Scientist: Our target is a Rieske domain-containing protein from Canalipalpata. The site combines loops bearing exposed tryptophans with basic residues on nearby helices, a strand and the tail. The binder is a nanobody, and numbering is sequential along each chain.

The target: MATEQWQHIGSEETLKTKPCNRLHAEDDKRYDLVLVYVRGQFYAMEAWCSHAGGPLFKGDIEDFNGRPHIQCPWHGYLFDAETGKNQLGIKQEMFPTKVENGQVYVQYRCALCTSPFPKS

The starting nanobody: EVQLVESGGGLVQAGGSLRLSCVASGITISDDRLAWYRQPPGNERDWVATIYDDRTHYADSVKGRFTVSRDNAKNTLYLQMNSLEPEDTATYYCWDLDYDIWGQGTLVTVSS

In silico complex, binder last:
């Protein structure tokens, strides 16, 4: 946290229109994130399901035990959208977010974008 | 100019086999997460199979009957479909998950 920069993602107004936005990572696709908007706040989570690598940004938001969860579209694993925790004890890593002057940021190791970076 | 192009679809009798191909151009797919999806008539696209490096994963409905593979020299992803059933009827798509690129699809029809 202390050594990583805030990466600009986009406007809050645009990003909150979808519950899940894929954030492409500049360094490596393994580092892609999903930006989740639930309960009026943004959360940043690893994009690839810890079970089999499924694309969480294609998952649905489901209510489980009164809390919003993202459901992996492949095998149906549910991850708490606010904490990254799963009912079976596996988890997704979460990253800090903030909103400043109507713009959303994620603290992360490299640049993030809602569109793919060119393949070099 | 980057594209994925599926081929190999067609009409086949139940119990038969088909091999689908997905040829990539404008990118090299050898290190990418690659998947097959299918869209049955009147339904949403459903995940079928994934390959990344040497690892493969399958939807429960196709496990044991379908095999995903790739040929890096030909920049091509394959789906071998055996013991086909009428419920396998769908348009099959390949997807490069890393770059978020879809093919146009190839239709597979399995008749009784």
């Amino acid at each position: 946290m202390a050594t990583e920069q805030w990466q600009h993602i986009g406007s809050e107004e645009t990003l909150k229109t979808k519950p899940c936005n894929r954030l492409h990572a500049e360094d490596d696709k393994r580092y892609d994130l999903v930006l989740v908007y639930v309960r009026g706040q943004f959360y940043a989570m690893e994009a690839w399901c810890s079970h089999a690598g499924g694309p969480l940004f294609k998952g649905d938001i489901e209510d489980f035990n009164g809390r919003p969860h993202i459901q992996c579209p492949w095998h149906g694993y549910l991850f708490d959208a606010e904490t990254g925790k799963n009912q079976l004890g596996i988890k997704q890593e979460m990253f800090p977010t903030k909103v400043e002057n109507g713009q959303v940021y994620v603290q992360y190791r490299c640049a993030l974008c809602t569109s793919p970076f060119p393949k070099s | 100019e980057v594209q994925l192009v599926e081929s190999g679809g067609g009409l086949v009798q139940a119990g038969g086999s088909l091999r689908l191909s997905c040829v990539a151009s404008g990118i090299t797919i050898s290190d990418d997460r690659l998947a097959w999806y299918r869209q049955p008539p009147g339904n949403e696209r459903d995940w079928v199979a994934t390959i990344y490096d040497d690892r493969t994963h399958y939807a429960d409905s196709v496990k044991g009957r379908f095999t995903v593979s790739r040929d890096n020299a030909k920049n091509t992803l394959y789906l071998q479909m055996n013991s086909l059933e009428p419920e396998d009827t769908a348009t099959y798509y390949c997807w490069d998950l890393d770059y978020d690129i879809w093919g146009q699809g190839t239709l597979v029809t399995v008749s009784s």

How do they meet?

Colleague: All structures and outcomes here are computed, with binding judged from predicted interfaces rather than measured. The nanobody's CDR3 loop lies across target Arg22, Lys29, Trp48 and Pro55, while CDR1 reaches target Lys119. Its framework residues Tyr37 and Trp47 meet target Trp74.

Scientist: What does D98W do in CDR3?

Colleague: The modelled interface improves greatly. Binder Asp98 makes a backbone hydrogen bond to target Arg22 and rests against Lys29. Tryptophan keeps both and adds target Arg30 and Trp48, probably because its broad ring suits aromatic neighbours and long basic side chains. Binder Tyr58 also gains a backbone hydrogen bond to target His75. This mutant becomes the working design, the basis for further mutations and comparisons.

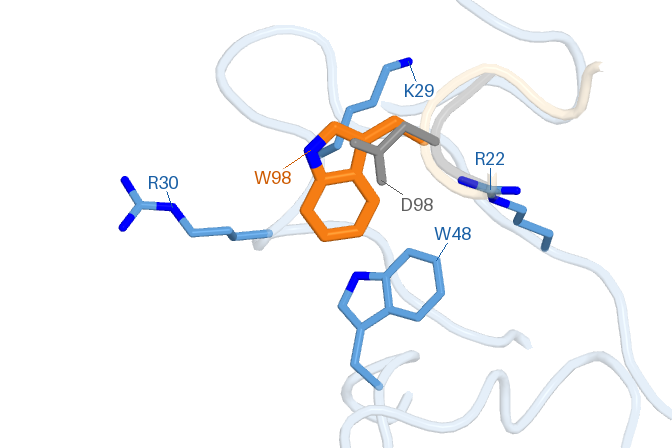
D98W with target Arg22, Lys29, Arg30 and Trp48, showing the old side chain in gray, the new in orange and target residues in blue. The close-ups each come from a single predicted structure, whose polar contacts are dashed; the description keeps to bonds found in a majority of the models.

Scientist: And L97Y, next door?

Colleague: It is predicted to be very harmful. Binder Leu97 nestles among target Trp48, Pro55 and Trp74, its backbone bonded to Arg22. The mutant cannot be placed reliably, perhaps because a rigid ring fits that space poorly. Leucine stays.

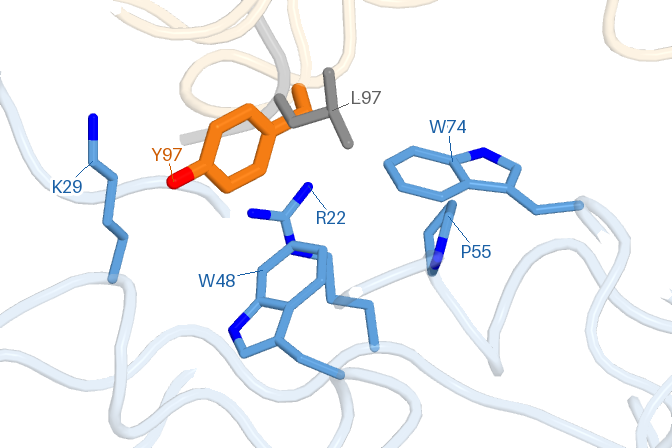
L97Y with target Arg22, Trp48, Pro55 and Trp74.

Scientist: What about I27D, T50M and Y99W, one in each CDR?

Colleague: The modelled interface improves. Binder Asp27 forms a salt bridge with target Lys119, which isoleucine only grazes. Met50, like threonine, contacts target Trp74, while Trp99 keeps target Lys119 but here loses Lys29. Binder Arg33 gains a hydrogen bond to the backbone of target Gly53. All three mutations enter the working design, though none can be credited alone.

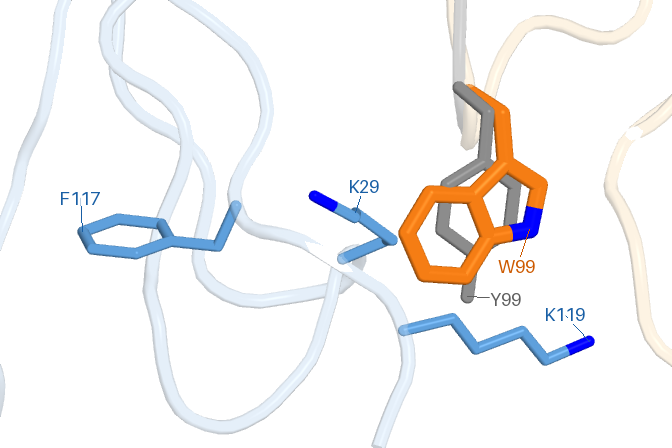
Y99W with target Lys29, Phe117 and Lys119.

Scientist: How do R33S, L97P and D100Y fare together?

Colleague: They are predicted to be strongly harmful and are dropped. No dependable arrangement emerges. Serine may be too short to replace binder Arg33 at target Trp48 and Gly53, and proline constrains a backbone that bonds to target Arg22. Binder Asp100 has little contact to lose.

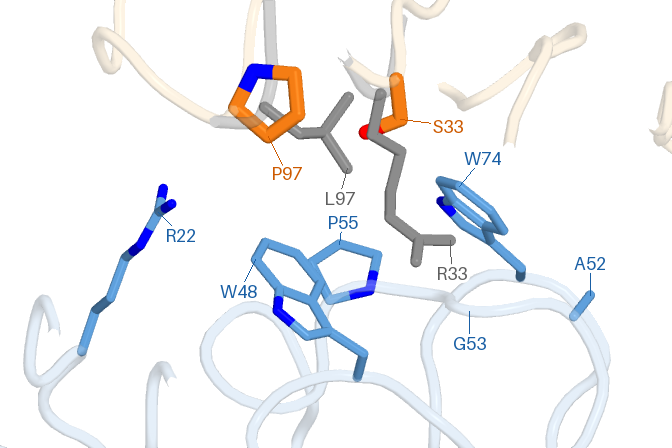
L97P and R33S laid onto the earlier design's pose, with target Arg22, Trp48, Gly53 and Trp74.

Scientist: Suppose we combine A35D, Y52H and H57Y?

Colleague: The modelled interface deteriorates sharply, so the working design stands. Binder Ala35 and Tyr52 only brush target Trp74 and Arg30, respectively, while His57 rests on target Ala52. Burying a charge near that tryptophan could be costly, but the mutant's placement is too uncertain to tell.

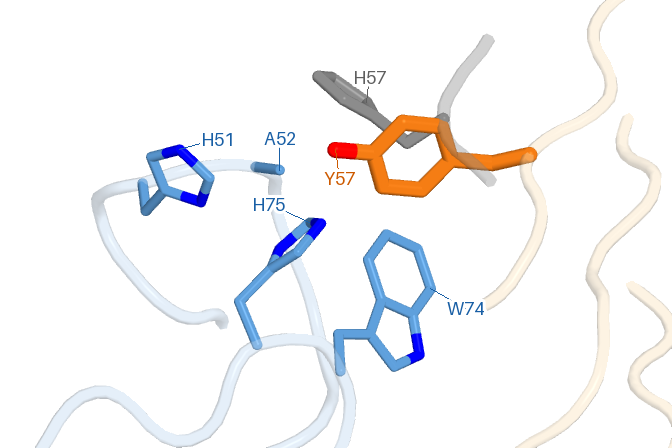
H57Y with target His51, Ala52, Trp74 and His75.

Scientist: What happens with L97W?

Colleague: The prediction is that it is very harmful. Leucine's fit between target Trp48 and Trp74 gives way to an unresolved binding geometry. As with tyrosine, a bulky ring seems unsuitable, and leucine remains.

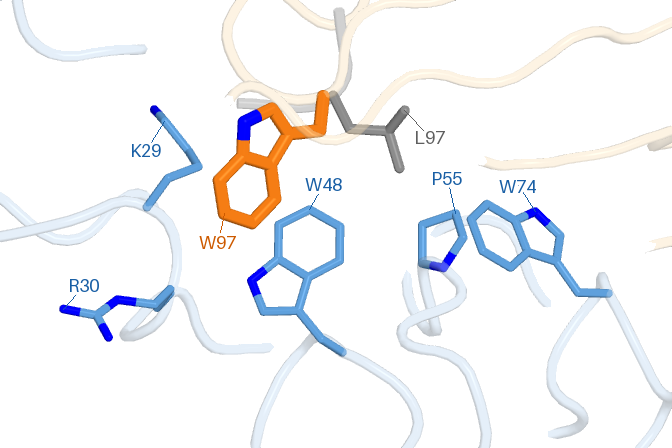
L97W with target Trp48, Pro55 and Trp74.

Scientist: And L97Q?

Colleague: Here the modelled interface deteriorates severely, and we keep leucine. The mutant has no trustworthy placement. Glutamine is flexible but polar, suggesting that the patch formed by target Trp48, Pro55 and Trp74 needs hydrophobic character as well as fit.

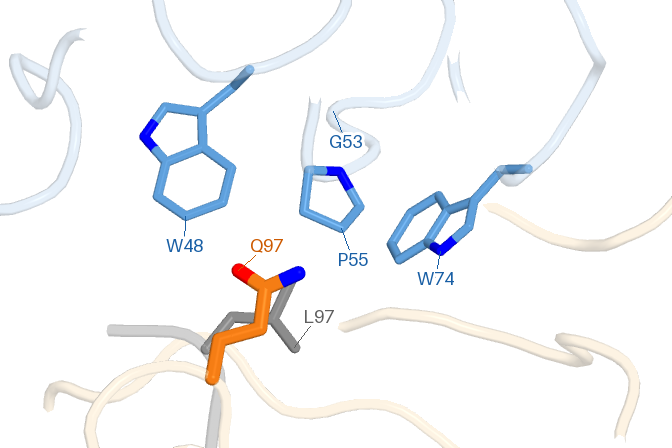
L97Q with target Trp48, Gly53, Pro55 and Trp74.

Scientist: What of R33S with H57F and Y58P in CDR2?

Colleague: That set is predicted to be highly harmful and is discarded. The original residues contact target Gly53, Ala52 and His75, respectively, whereas the mutant's contacts are uncertain. Proline might disturb the backbone bond to His75, but the effects cannot be separated here.

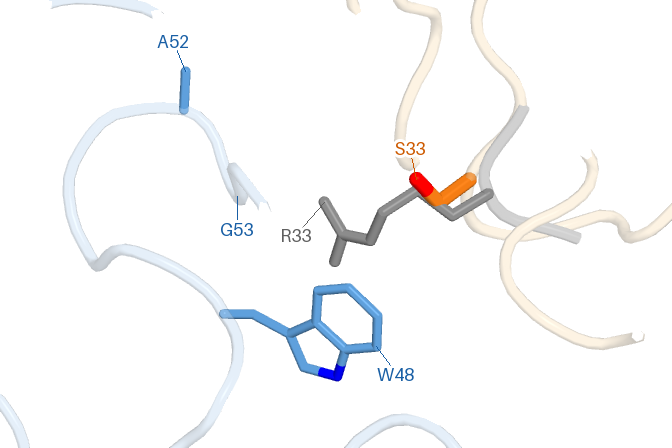
R33S laid onto the earlier design's pose, with target Trp48, Ala52 and Gly53.

Scientist: How does L97M compare?

Colleague: It is predicted to be helpful and joins the working design. Methionine preserves the backbone bond to target Arg22 and contact with Trp48 and Trp74, though not Pro55. Its unbranched, hydrophobic chain may settle more comfortably between the rings.

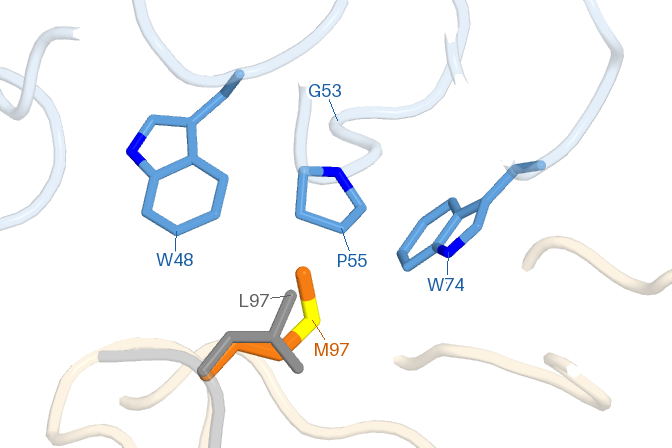
L97M with target Trp48, Gly53, Pro55 and Trp74.

Scientist: What follows from M50T, W98Y and W99Y?

Colleague: The modelled interface deteriorates, so none is kept. All three positions retain their partners, but smaller side chains may cover them less well. The salt bridge to target Lys119 also shifts from binder Asp27 to Asp32, while binder Val2 reaches that lysine and Met97 reaches target Pro55.

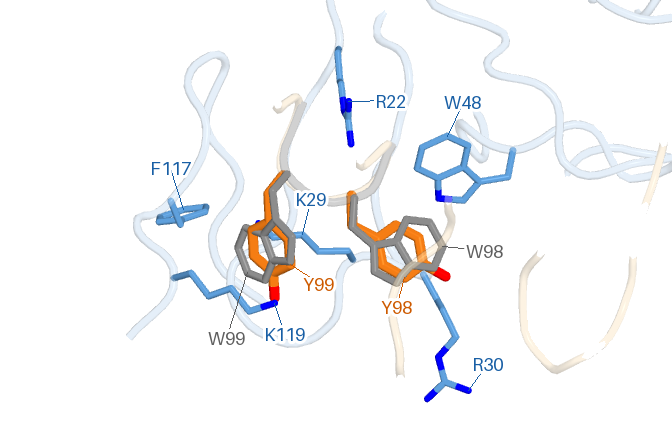
W98Y and W99Y with target Lys29, Arg30, Trp48 and Lys119.

Scientist: And R33L, Y52W and W99R?

Colleague: Together they are predicted to be very harmful, and the working design holds. The complex is poorly defined. Leucine cannot supply arginine's side-chain hydrogen bond to target Gly53, and binder Arg99 would put positive charge beside target Lys29 and Lys119. Either could matter, as could extra bulk near target Arg30.

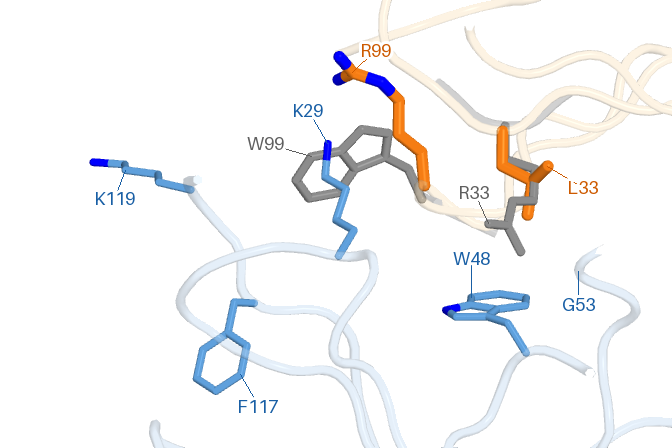
W99R and R33L with target Lys29, Trp48, Gly53 and Lys119.

Scientist: What does W99T do alone?

Colleague: It makes the modelled interface deteriorate. In the working design, Trp99 lies against target Lys29 and Lys119, while threonine merely skims target Pro116. An aromatic ring probably spans those lysine chains better, so tryptophan stays.

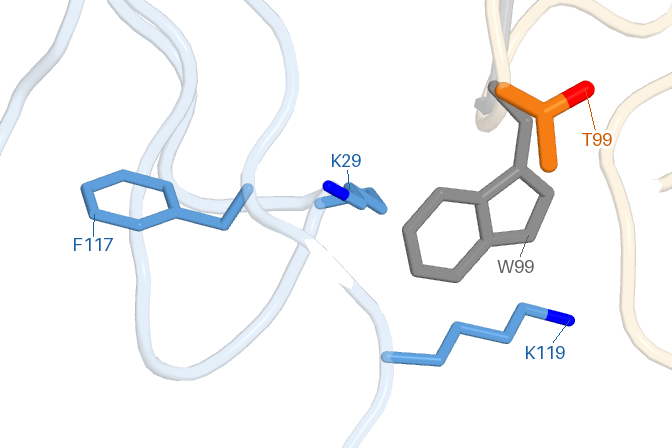
W99T with target Lys29, Phe117 and Lys119.

Scientist: How about D27N, T28Q and R33K, all in CDR1?

Colleague: They are predicted to be harmless, but bring no gain and are not adopted. Binder position 27 loses its salt bridge to target Lys119, and position 28 its backbone bond there. Binder Lys33 preserves the bond to target Gly53, and Met97 gains target Pro55, possibly compensating.

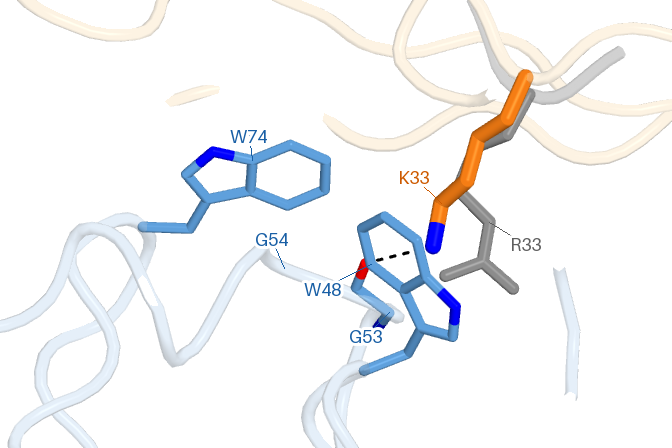
R33K with target Trp48, Gly53, Gly54 and Trp74.

Scientist: What about D54G in CDR2?

Colleague: The modelled interface deteriorates greatly, so aspartate stays. Neither residue touches the target consistently, although binder Thr28 loses its backbone bond to target Lys119. Local contacts do not explain this; glycine might loosen the loop.

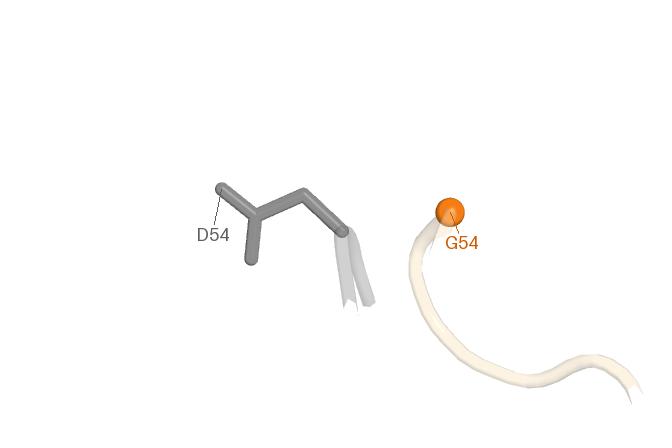
D54G, with no target residue close enough to draw.

Scientist: And M97L, W98L and W99Y along CDR3?

Colleague: This mutant is predicted to be very harmful and is set aside. The backbone bonds to target Arg22 survive, Leu97 regains target Pro55, and Tyr99 keeps both lysine partners. However, binder position 98 loses target Arg30, and binder Trp95 loses target Phe57. Removing the ring at 98 is a plausible cause, though not isolated.

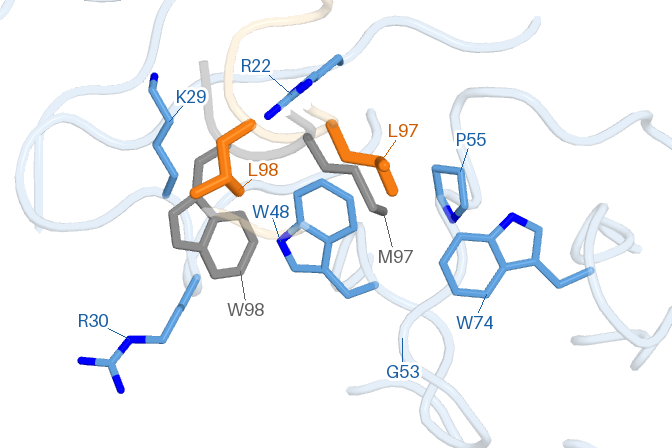
M97L and W98L with target Arg22, Arg30, Trp48 and Trp74.

Scientist: What does R33S do by itself?

Colleague: The modelled interface deteriorates drastically, and arginine remains. Binder Arg33 reaches the backbone of target Gly53, whereas the serine mutant finds no reliable position. Since lysine keeps that bond, a long hydrogen-bond donor appears important. This mutation could account for both earlier combinations containing it.

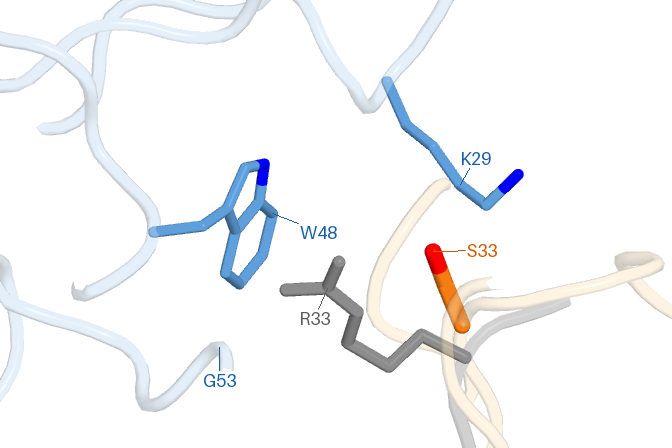
R33S with target Lys29, Trp48 and Gly53.

Scientist: What comes of D27I, Y52E and W99Y?

Colleague: The combination is predicted to be helpful and becomes the working design. Binder Glu52 turns tyrosine's glancing contact with target Arg30 into a salt bridge, although binder Arg33 now sits near that same positive charge. Ile27 touches target Lys119 without a salt bridge, and Tyr99 keeps both lysine contacts. The new charge pair may drive the gain, but it arrives with two reversions.

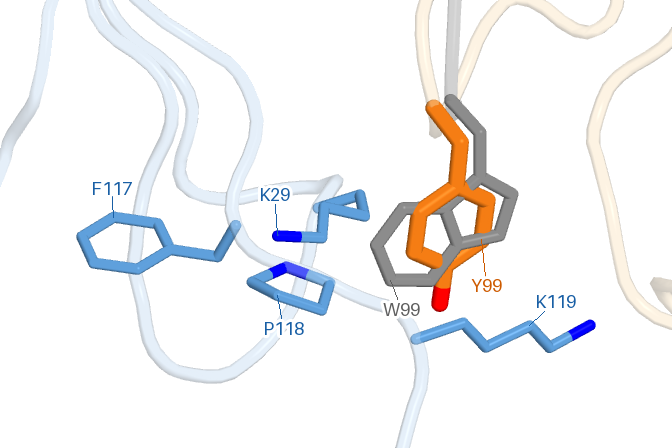
W99Y with target Lys29, Phe117, Pro118 and Lys119.

Scientist: And D53E in CDR2?

Colleague: The modelled interface is essentially unchanged, so aspartate stays. Binder Asp53 only grazes target Arg30, and glutamate finds no lasting partner, suggesting a peripheral position.

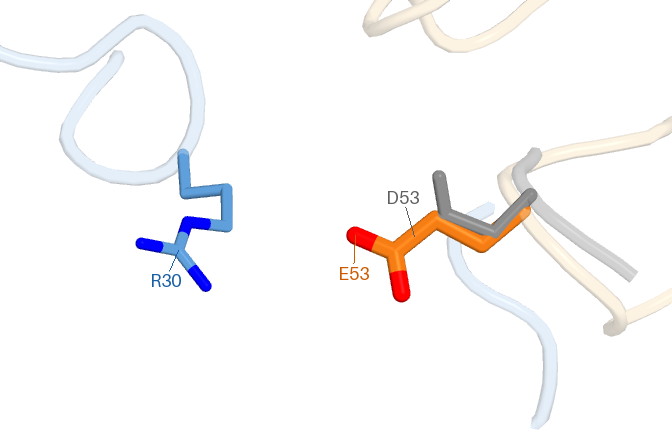
D53E with target Arg30.

Scientist: What about Y58H?

Colleague: It is predicted to be harmless, without benefit, and is not carried forward. Binder Tyr58's backbone bond to target His75 fades to a faint contact, so that bond probably contributes little.

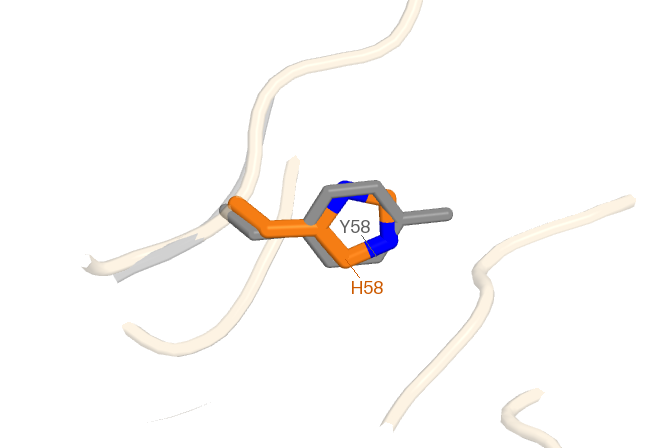
Y58H, with no target residue close enough to draw.

Scientist: Which design comes out best overall?

Colleague: The working design carrying T50M, Y52E, L97M and D98W. Its interface is confidently modelled and greatly improved over the start.

Its sequence: EVQLVESGGGLVQAGGSLRLSCVASGITISDDRLAWYRQPPGNERDWVAMIEDDRTHYADSVKGRFTVSRDNAKNTLYLQMNSLEPEDTATYYCWDMWYDIWGQGTLVTVSS

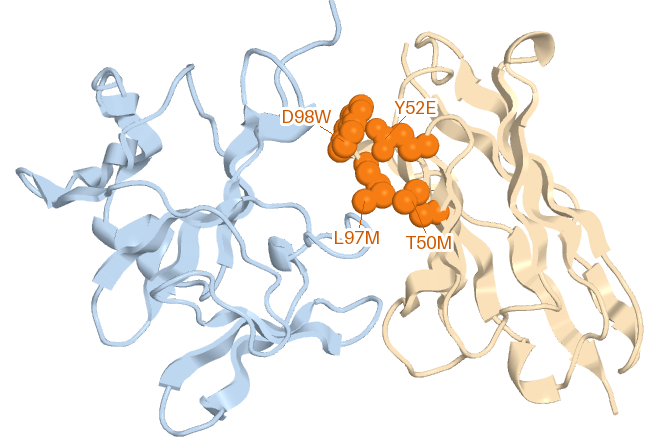
The final complex, with the target pale blue, the binder pale orange and side chains that differ from the start as orange spheres.

Scientist: So what does this target want from a binder?

Colleague: The predictions favor a flexible hydrophobic side chain at binder position 97, preferably methionine, against target Trp48 and Trp74. They favor tryptophan at 98 across target Lys29, Arg30 and Trp48, with both backbones bonded to Arg22, and an aromatic at 99 beside target Lys29 and Lys119. Position 33 appears to need arginine or lysine to reach target Gly53. Binder Met50 near target Trp74 and Glu52 opposite target Arg30 are supported only in combinations.

The predictions argue against aromatic or polar replacements at binder position 97, short side chains at 33 and 99, and glycine at 54, even though that residue has no steady partner on the target.